Researcher: The target is a response regulatory domain-containing protein from Pedobacter antarcticus: MKSTTTLNIVIVDDNLIYQRIISYSLKQNSYNILFQAENGQDCLDQLRQSVVLPHLIILDLDMPVMNGYDTAIHLKASWPAIKIIAYSSTEDPKAFQKIMANGADHFVSKGNDIQELIRKIAQLIIPEVNENIQNGWRKV

The starting nanobody, numbered sequentially along its chain, is: QVQLQESGGGLVQAGGSLRLSCVASGRTVSSDIMVWFRQAPGKERKFVAAIEGSRTAYAESVKGRFTISRDNAKNTVHLQMNSLKPEDTAVYYCHSLSFAYDEAYWGKGTQVTVSS

Structure prediction before any mutation:
């Protein structure tokens, strides 16, 4: 029996169309969607009740109740191992600097093709495989 | 299978308006996510707007200027573009996503050129 690690991803976005577009693309790339949340507070509440933790959270910035900036702070305080990709329609460089300072691992624009998000997920989730390929010559 | 045909592009002066249409054939797309993308020469294709049912989403660069809508009786999606700027110059593509059929389709695009 082959051991397979399921990559668990959470989508946090208050816009249901973005949730559906992201969900479609993740399923086409064989990622597992652990849950979806409509704001940062909903995300934190579901994480506190979850038996299984995600590898990655795709995090919108402008949301009601708790925005993505505050959400990132709480995520890094309570679950520092969870990777965060900020996924935002903003072009403001102050927003980029703020979310990266709050602990996001990467920032992807909603203005770009969804395949940019998919590529970034692959790069972020499988760094050991990529490092081993690049460093295979020096494994002694 | 679905075919998407865009129309309504053309040349317009900055500050002007255009209305794009995307007519679908082959099956009803009323349950699909319908998306407008645009691609300027030498640049990546970029998201503009999407509609599913009554829900909409917009790129920040077009909010307040563009409105996506759908006419299910005509199997058509529209993009009303107001207050056009030279940076809106691109080929505009219609795109459909169907969870029900596990299908996605692209139109051939329509050119929009905004002169300063």

Modeller: All the structures and changes in binding here are predictions, not measurements.

Researcher: What does the first round's mutation, Phe99Leu in the nanobody's CDR3, do?

Modeller: Predicted binding is greatly reduced. The phenylalanine ring lies against the target's Arg20, Ser23 and Tyr24, whereas the leucine variant cannot be placed with confidence. Leucine is still hydrophobic, so this stretch of helix may need a broad, flat ring. The starting design remains the template, on which the next mutation is made.

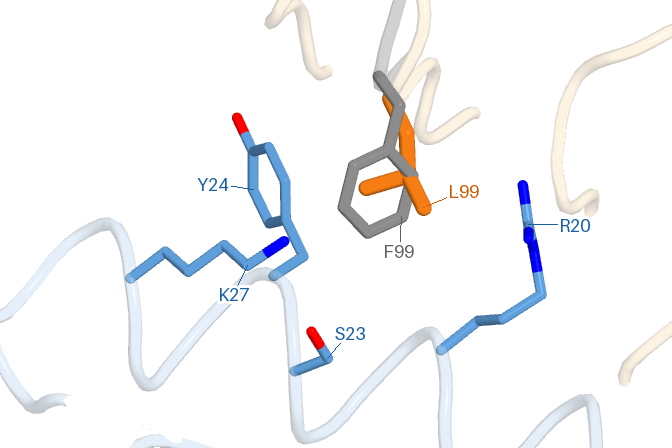
Phe99Leu is shown with the old side chain gray, the new one orange, and the target's Arg20, Ser23, Tyr24 and Lys27 blue. In every panel, a dashed line is a polar contact in that particular model; the text counts only contacts that most of the models share.

Researcher: What about Ala57Ser in CDR2 together with Ser98Ala in CDR3?

Modeller: The pair is computed to be highly unfavorable and is dropped. In the template, Ala57 touches the target's Tyr18, and Ser98 only grazes its Tyr24. The variant has no reliable binding geometry. A hydroxyl might suit the nonpolar contact at 57 poorly, but either mutation could be responsible.

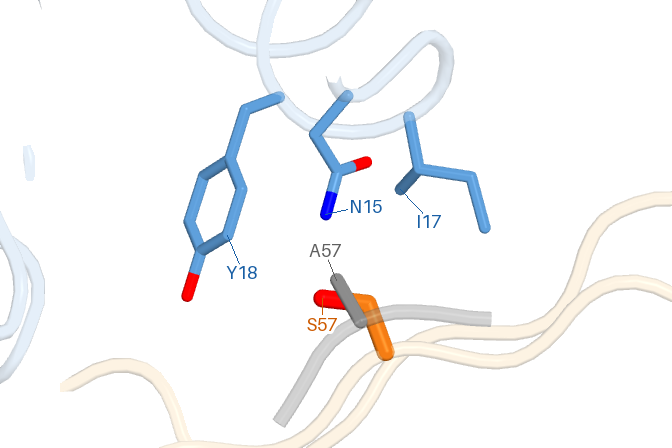
Ala57Ser appears beside the target's Asn15, Ile17 and Tyr18.

Researcher: How does Phe99Ser fare?

Modeller: It is predicted to be strongly deleterious, so Phe99 stays. No dependable complex emerges, but a small, polar serine presumably cannot cover the surface that the ring occupies across the target's Arg20, Ser23 and Tyr24.

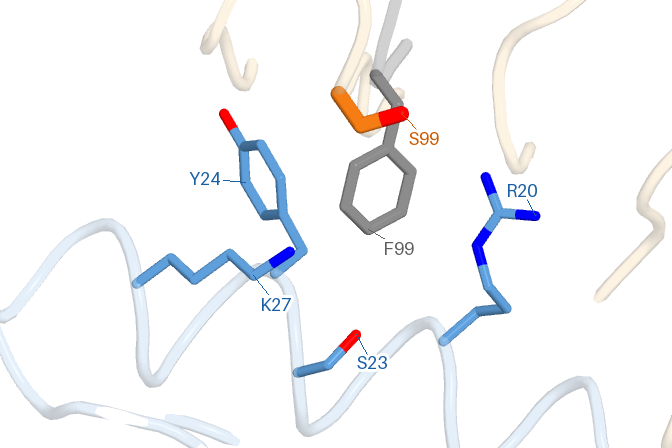
Phe99Ser is drawn with target residues Arg20, Ser23, Tyr24 and Lys27.

Researcher: The next round combines Ile51Val in CDR2 with Ser98Asn. What happens?

Modeller: Predicted binding is sharply reduced, and neither is kept. Ile51 and Ser98 make only glancing contact with the target's Ile17 and Tyr24, respectively, yet the variant's placement becomes uncertain. Such marginal contacts don't explain the loss.

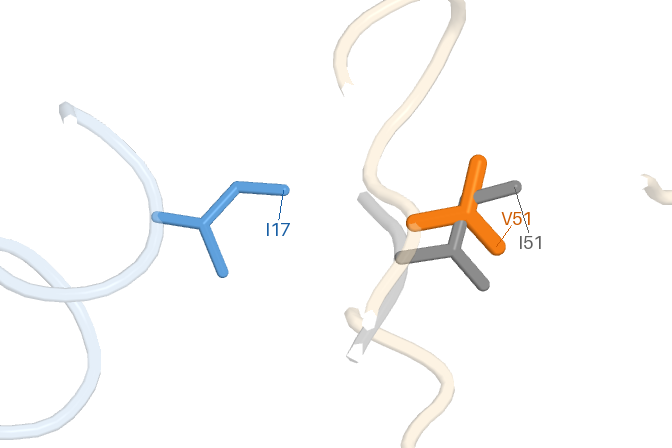
Ile51Val is shown near the target's Ile17.

Researcher: And Arg55Gln, in CDR2?

Modeller: Predicted binding is essentially unchanged. Arginine rests against the target's Leu16, while glutamine meets the neighboring Ile17 instead. One contact replaces another, which suggests that the positive charge is dispensable here. With nothing gained, the template keeps Arg55.

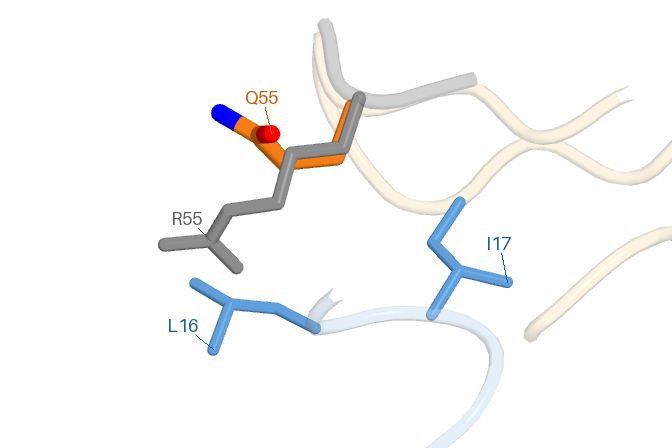
Arg55Gln appears with the target's Leu16 and Ile17.

Researcher: What comes of Leu97Phe in CDR3?

Modeller: The modelled interface deteriorates badly, so Leu97 stays. Both side chains reach the target's Tyr24, but the nanobody's framework loses the hydrogen bond from Lys46 to target Asn112 and the backbone bond from Phe47 to target Gly111. Its Glu44 also leaves the like-charged Glu116 of the target, a relief that apparently doesn't compensate. The bulkier ring may shift the whole nanobody away from the target's loop.

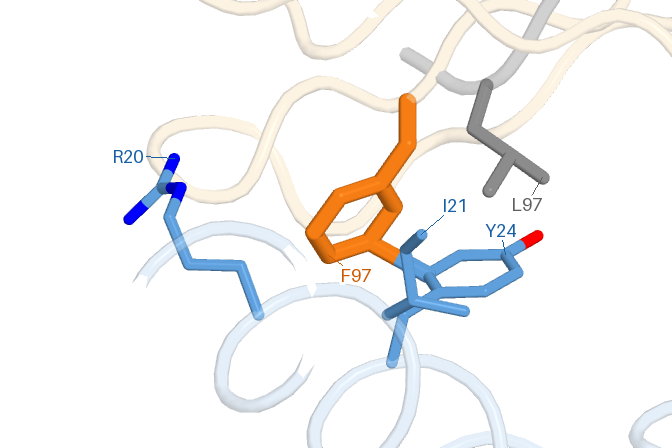
Leu97Phe is drawn beside target residues Arg20, Ile21 and Tyr24.

Researcher: Suppose Ser98Ala comes with Asp102Tyr, also in CDR3?

Modeller: Together they are predicted to be highly deleterious, and the template stands. Asp102 hydrogen-bonds to the target's Gln28, while Ser98 just brushes its Tyr24. A large aromatic group might not reproduce that short polar link, but the variant has no trustworthy pose, and the two effects can't be separated.

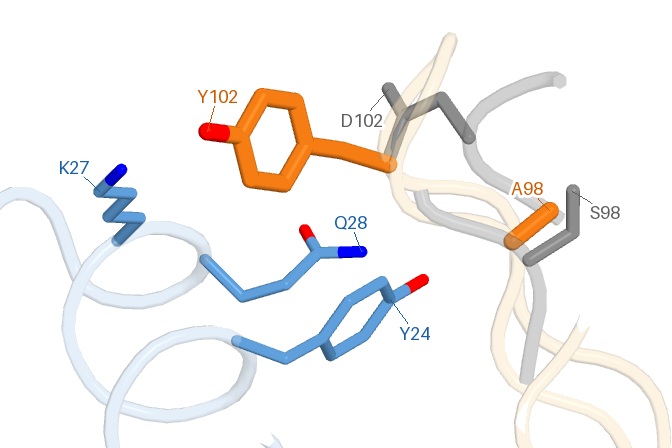
Asp102Tyr and Ser98Ala are shown with the target's Tyr24, Lys27 and Gln28.

Researcher: What about Phe99Arg with Asp102Leu?

Modeller: This round is computed to be very unfavorable, and both are discarded. It removes the ring lying on the target's Arg20, Ser23 and Tyr24, along with the carboxylate bonded to its Gln28. Leucine's side chain cannot hydrogen-bond, and an arginine could repel the target's Arg20. These are only inferences, since the new arrangement is unresolved.

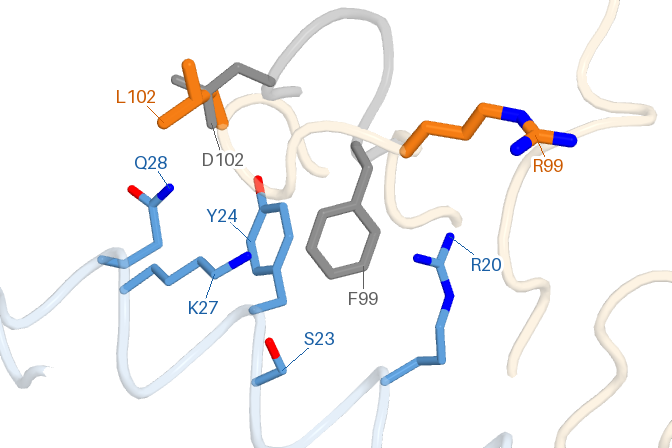
Phe99Arg and Asp102Leu are laid onto the template's pose, near target residues Arg20, Ser23, Tyr24, Lys27 and Gln28.

Researcher: How does Ala104Asp in CDR3 fare?

Modeller: The modelled interface improves. Alanine scarcely reaches the target's Tyr24, whereas aspartate sits against it and forms hydrogen bonds with it, including through backbone. Tyrosine offers a hydroxyl as well as a ring, so a short hydrogen-bond acceptor plausibly complements the nonpolar contacts from the nanobody's Leu97 and Phe99. This variant becomes the template.

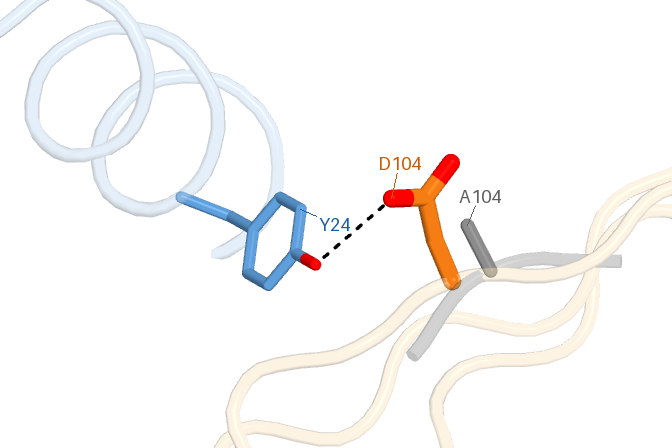
Ala104Asp appears next to the target's Tyr24.

Researcher: On that template, what does Phe99Leu do?

Modeller: Predicted binding is again greatly reduced, and Phe99 is retained. Without the ring against the target's Arg20, Ser23 and Tyr24, the nanobody finds no convincing position. The bonds from its Asp104 apparently cannot substitute for that aromatic contact.

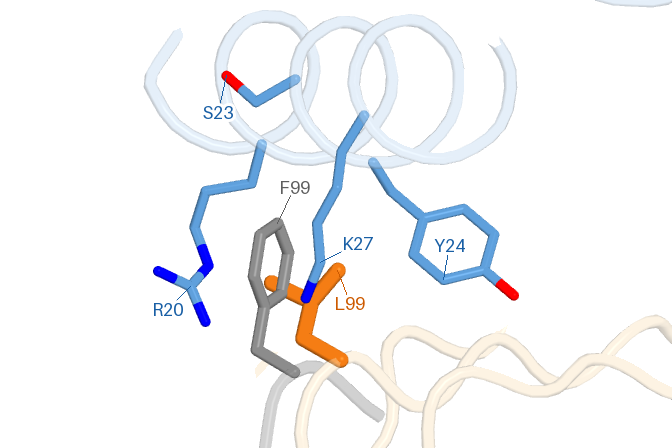
Phe99Leu is shown among the target's Arg20, Ser23, Tyr24 and Lys27.

Researcher: And Glu52Gln with Arg55Lys, both in CDR2?

Modeller: The combination is predicted to be strongly deleterious and isn't carried forward. Glu52 contacts the target's Ile17 and forms a salt bridge with its Arg20. Arg55 touches the target's Leu16 and lies near the like charge of that same arginine. The variant's contacts are uncertain. Neutral glutamine cannot keep a salt bridge, which is a plausible cause, although lysine may contribute too.

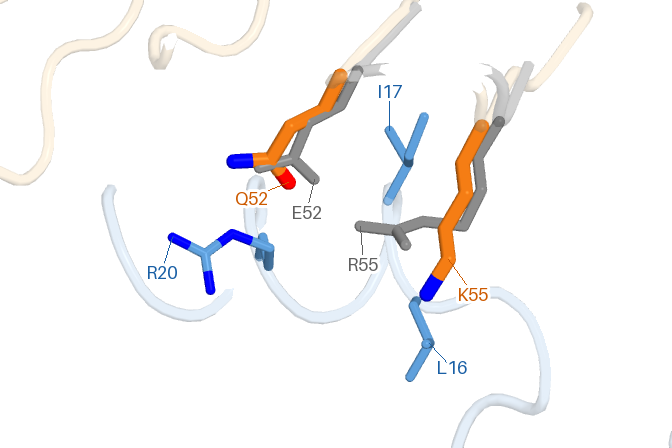
Glu52Gln and Arg55Lys are drawn with target residues Leu16, Ile17 and Arg20.

Researcher: What happens with Ile33Met in CDR1?

Modeller: It is computed to be highly unfavorable, so Ile33 stays. Isoleucine nestles among the target's Ile17, Arg20 and Ile21, while the methionine variant gives no reliable complex. The patch may prefer a compact, branched side chain to a longer, flexible one.

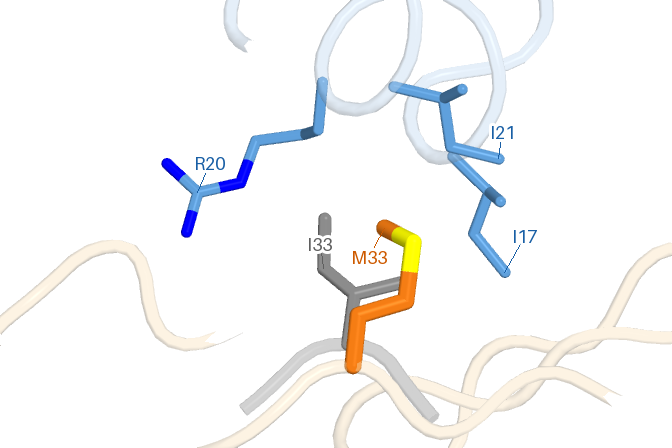
Ile33Met appears beside the target's Ile17, Arg20 and Ile21.

Researcher: What does Asp104Thr do?

Modeller: The modelled interface deteriorates severely, and the template keeps Asp104. Threonine still touches the target's Tyr24 but no longer hydrogen-bonds to it. A backbone bond between framework Arg45 and the target's Asp113 also disappears. Threonine branches close to the backbone, which may hinder the geometry that those bonds to the tyrosine need.

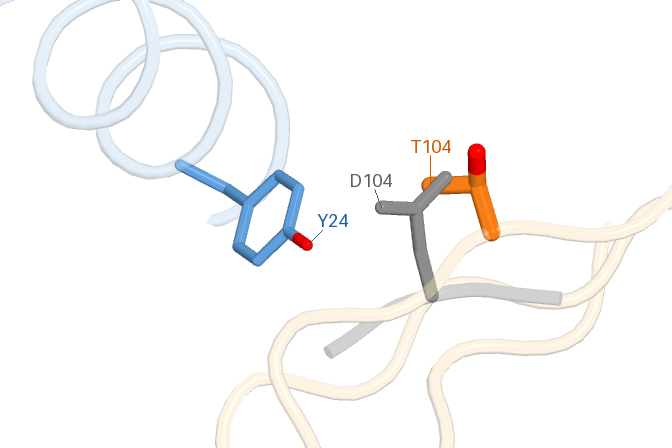
Asp104Thr is shown with the target's Tyr24.

Researcher: How about Ser98Asn by itself?

Modeller: Predicted binding is much reduced, so serine stays. Both residues merely skim the target's Tyr24, and the contacts offer no explanation. The round does show that a position can be sensitive while making almost no contact.

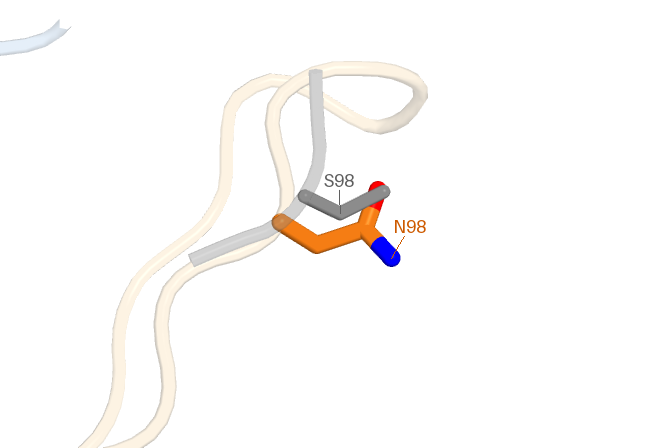
Ser98Asn is shown with no target residue close enough to draw.

Researcher: And Ala57Val?

Modeller: That mutation is predicted to be beneficial. Alanine reaches only the target's Tyr18, while valine keeps that contact and also meets its Ile17. The added methyl groups probably fill out the fit against these largely nonpolar helix residues. Val57 joins Asp104 in the template.

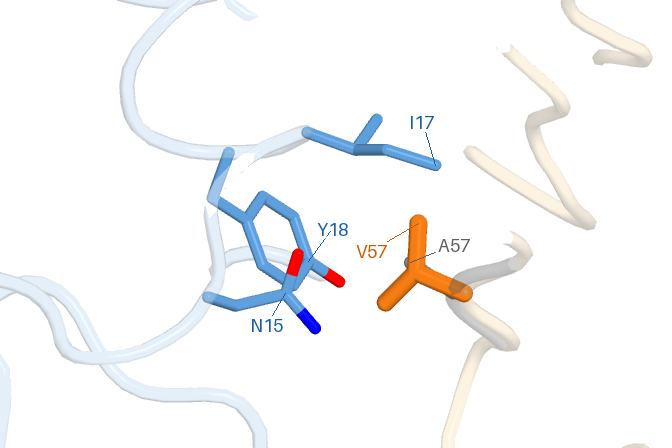
Ala57Val is drawn near target residues Asn15, Ile17 and Tyr18.

Researcher: What comes of pairing Leu97Ile with Asp104Ser?

Modeller: The pair is predicted to be about neutral, leaving the template as it is. Isoleucine keeps leucine's contact with the target's Tyr24 and also reaches its Ile21. Serine retains the packing and the backbone hydrogen bond with that tyrosine, but lacks aspartate's additional bond. A gain may offset a loss, though neither mutation is seen alone.

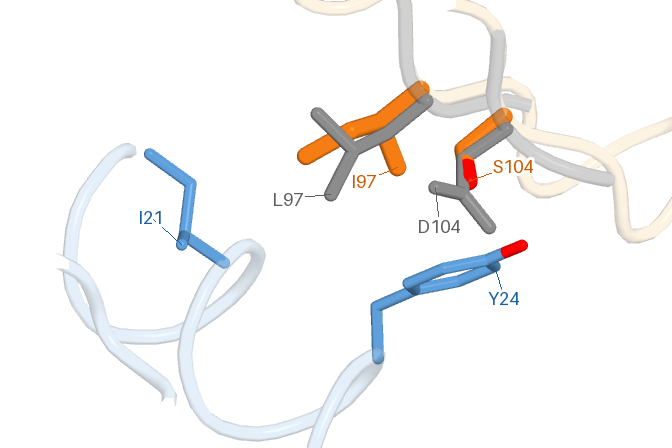
Asp104Ser and Leu97Ile appear with the target's Ile21 and Tyr24.

Researcher: How does Asp104Tyr fare?

Modeller: It is computed to be very unfavorable, and Asp104 remains. Aspartate's close, hydrogen-bonded fit with the target's Tyr24 gives way to a complex that can't be modelled confidently. Tyrosine is probably too bulky for this position.

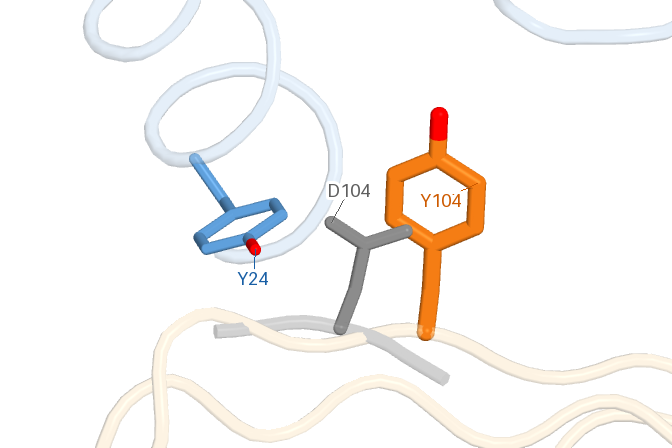
Asp104Tyr is shown beside the target's Tyr24.

Researcher: What about Glu52Asp together with Leu97Ile?

Modeller: Predicted binding is improved, and both enter the template. Aspartate preserves the salt bridge to the target's Arg20 and the contact with its Ile17, while giving up glutamate's packing against the arginine. Ile97, like leucine, rests on the target's Tyr24. Elsewhere, framework Glu60 regains a contact with target Ser89 that the starting design has. A shorter acid or a reshaped hydrophobic residue may let the nanobody settle better, but neither can take the credit alone.

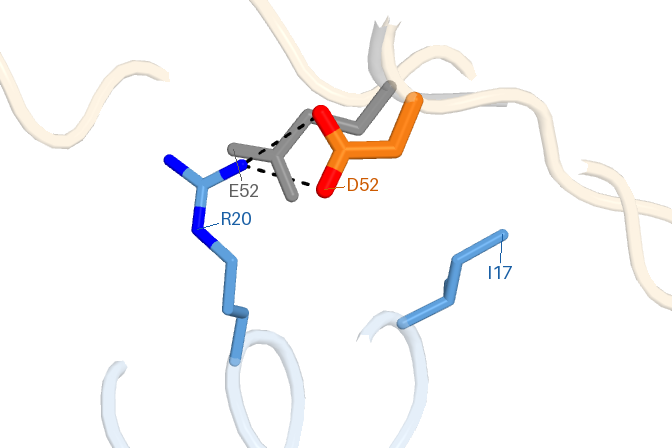
Glu52Asp is drawn with the target's Ile17 and Arg20.

Researcher: Which design is best overall?

Modeller: The one carrying Glu52Asp, Ala57Val, Leu97Ile and Ala104Asp. Its predicted binding is greatly improved over the start, and its interface is modelled with confidence. Its sequence is: QVQLQESGGGLVQAGGSLRLSCVASGRTVSSDIMVWFRQAPGKERKFVAAIDGSRTVYAESVKGRFTISRDNAKNTVHLQMNSLKPEDTAVYYCHSISFAYDEDYWGKGTQVTVSS

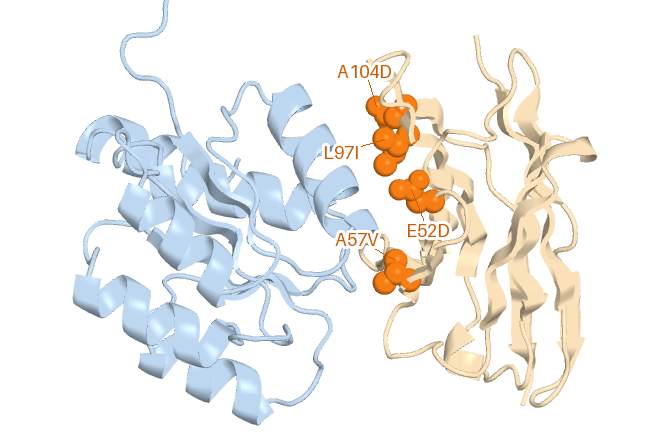
The whole final complex shows the target in pale blue and the nanobody in pale orange, with side chains that differ from the start as orange spheres.

Researcher: So what does this target want from a binder?

Modeller: The predictions favor closely fitted nonpolar side chains along the target's helix from Ile17 to Tyr24. On the nanobody, that means an aromatic ring at 99 and branched aliphatic residues at 33, 57 and 97. They also favor short acids around that patch: Asp52 pairing with the target's Arg20, Asp102 bonding to its Gln28, and Asp104 bonding to its Tyr24. Position 55 accepts either arginine or glutamine.

The framework holds a second patch in the models. Its Arg45 and Phe47 make backbone hydrogen bonds to the target's Asp113 and Gly111, its Lys46 bonds to target Asn112, and its Phe37 leans on target Asp113.

The predictions argue against losing the ring at 99, or introducing phenylalanine at 97, methionine at 33, asparagine at 98, or threonine or tyrosine at 104. Removing the acid at 52 or 102 also looks risky, though that evidence comes only from paired mutations.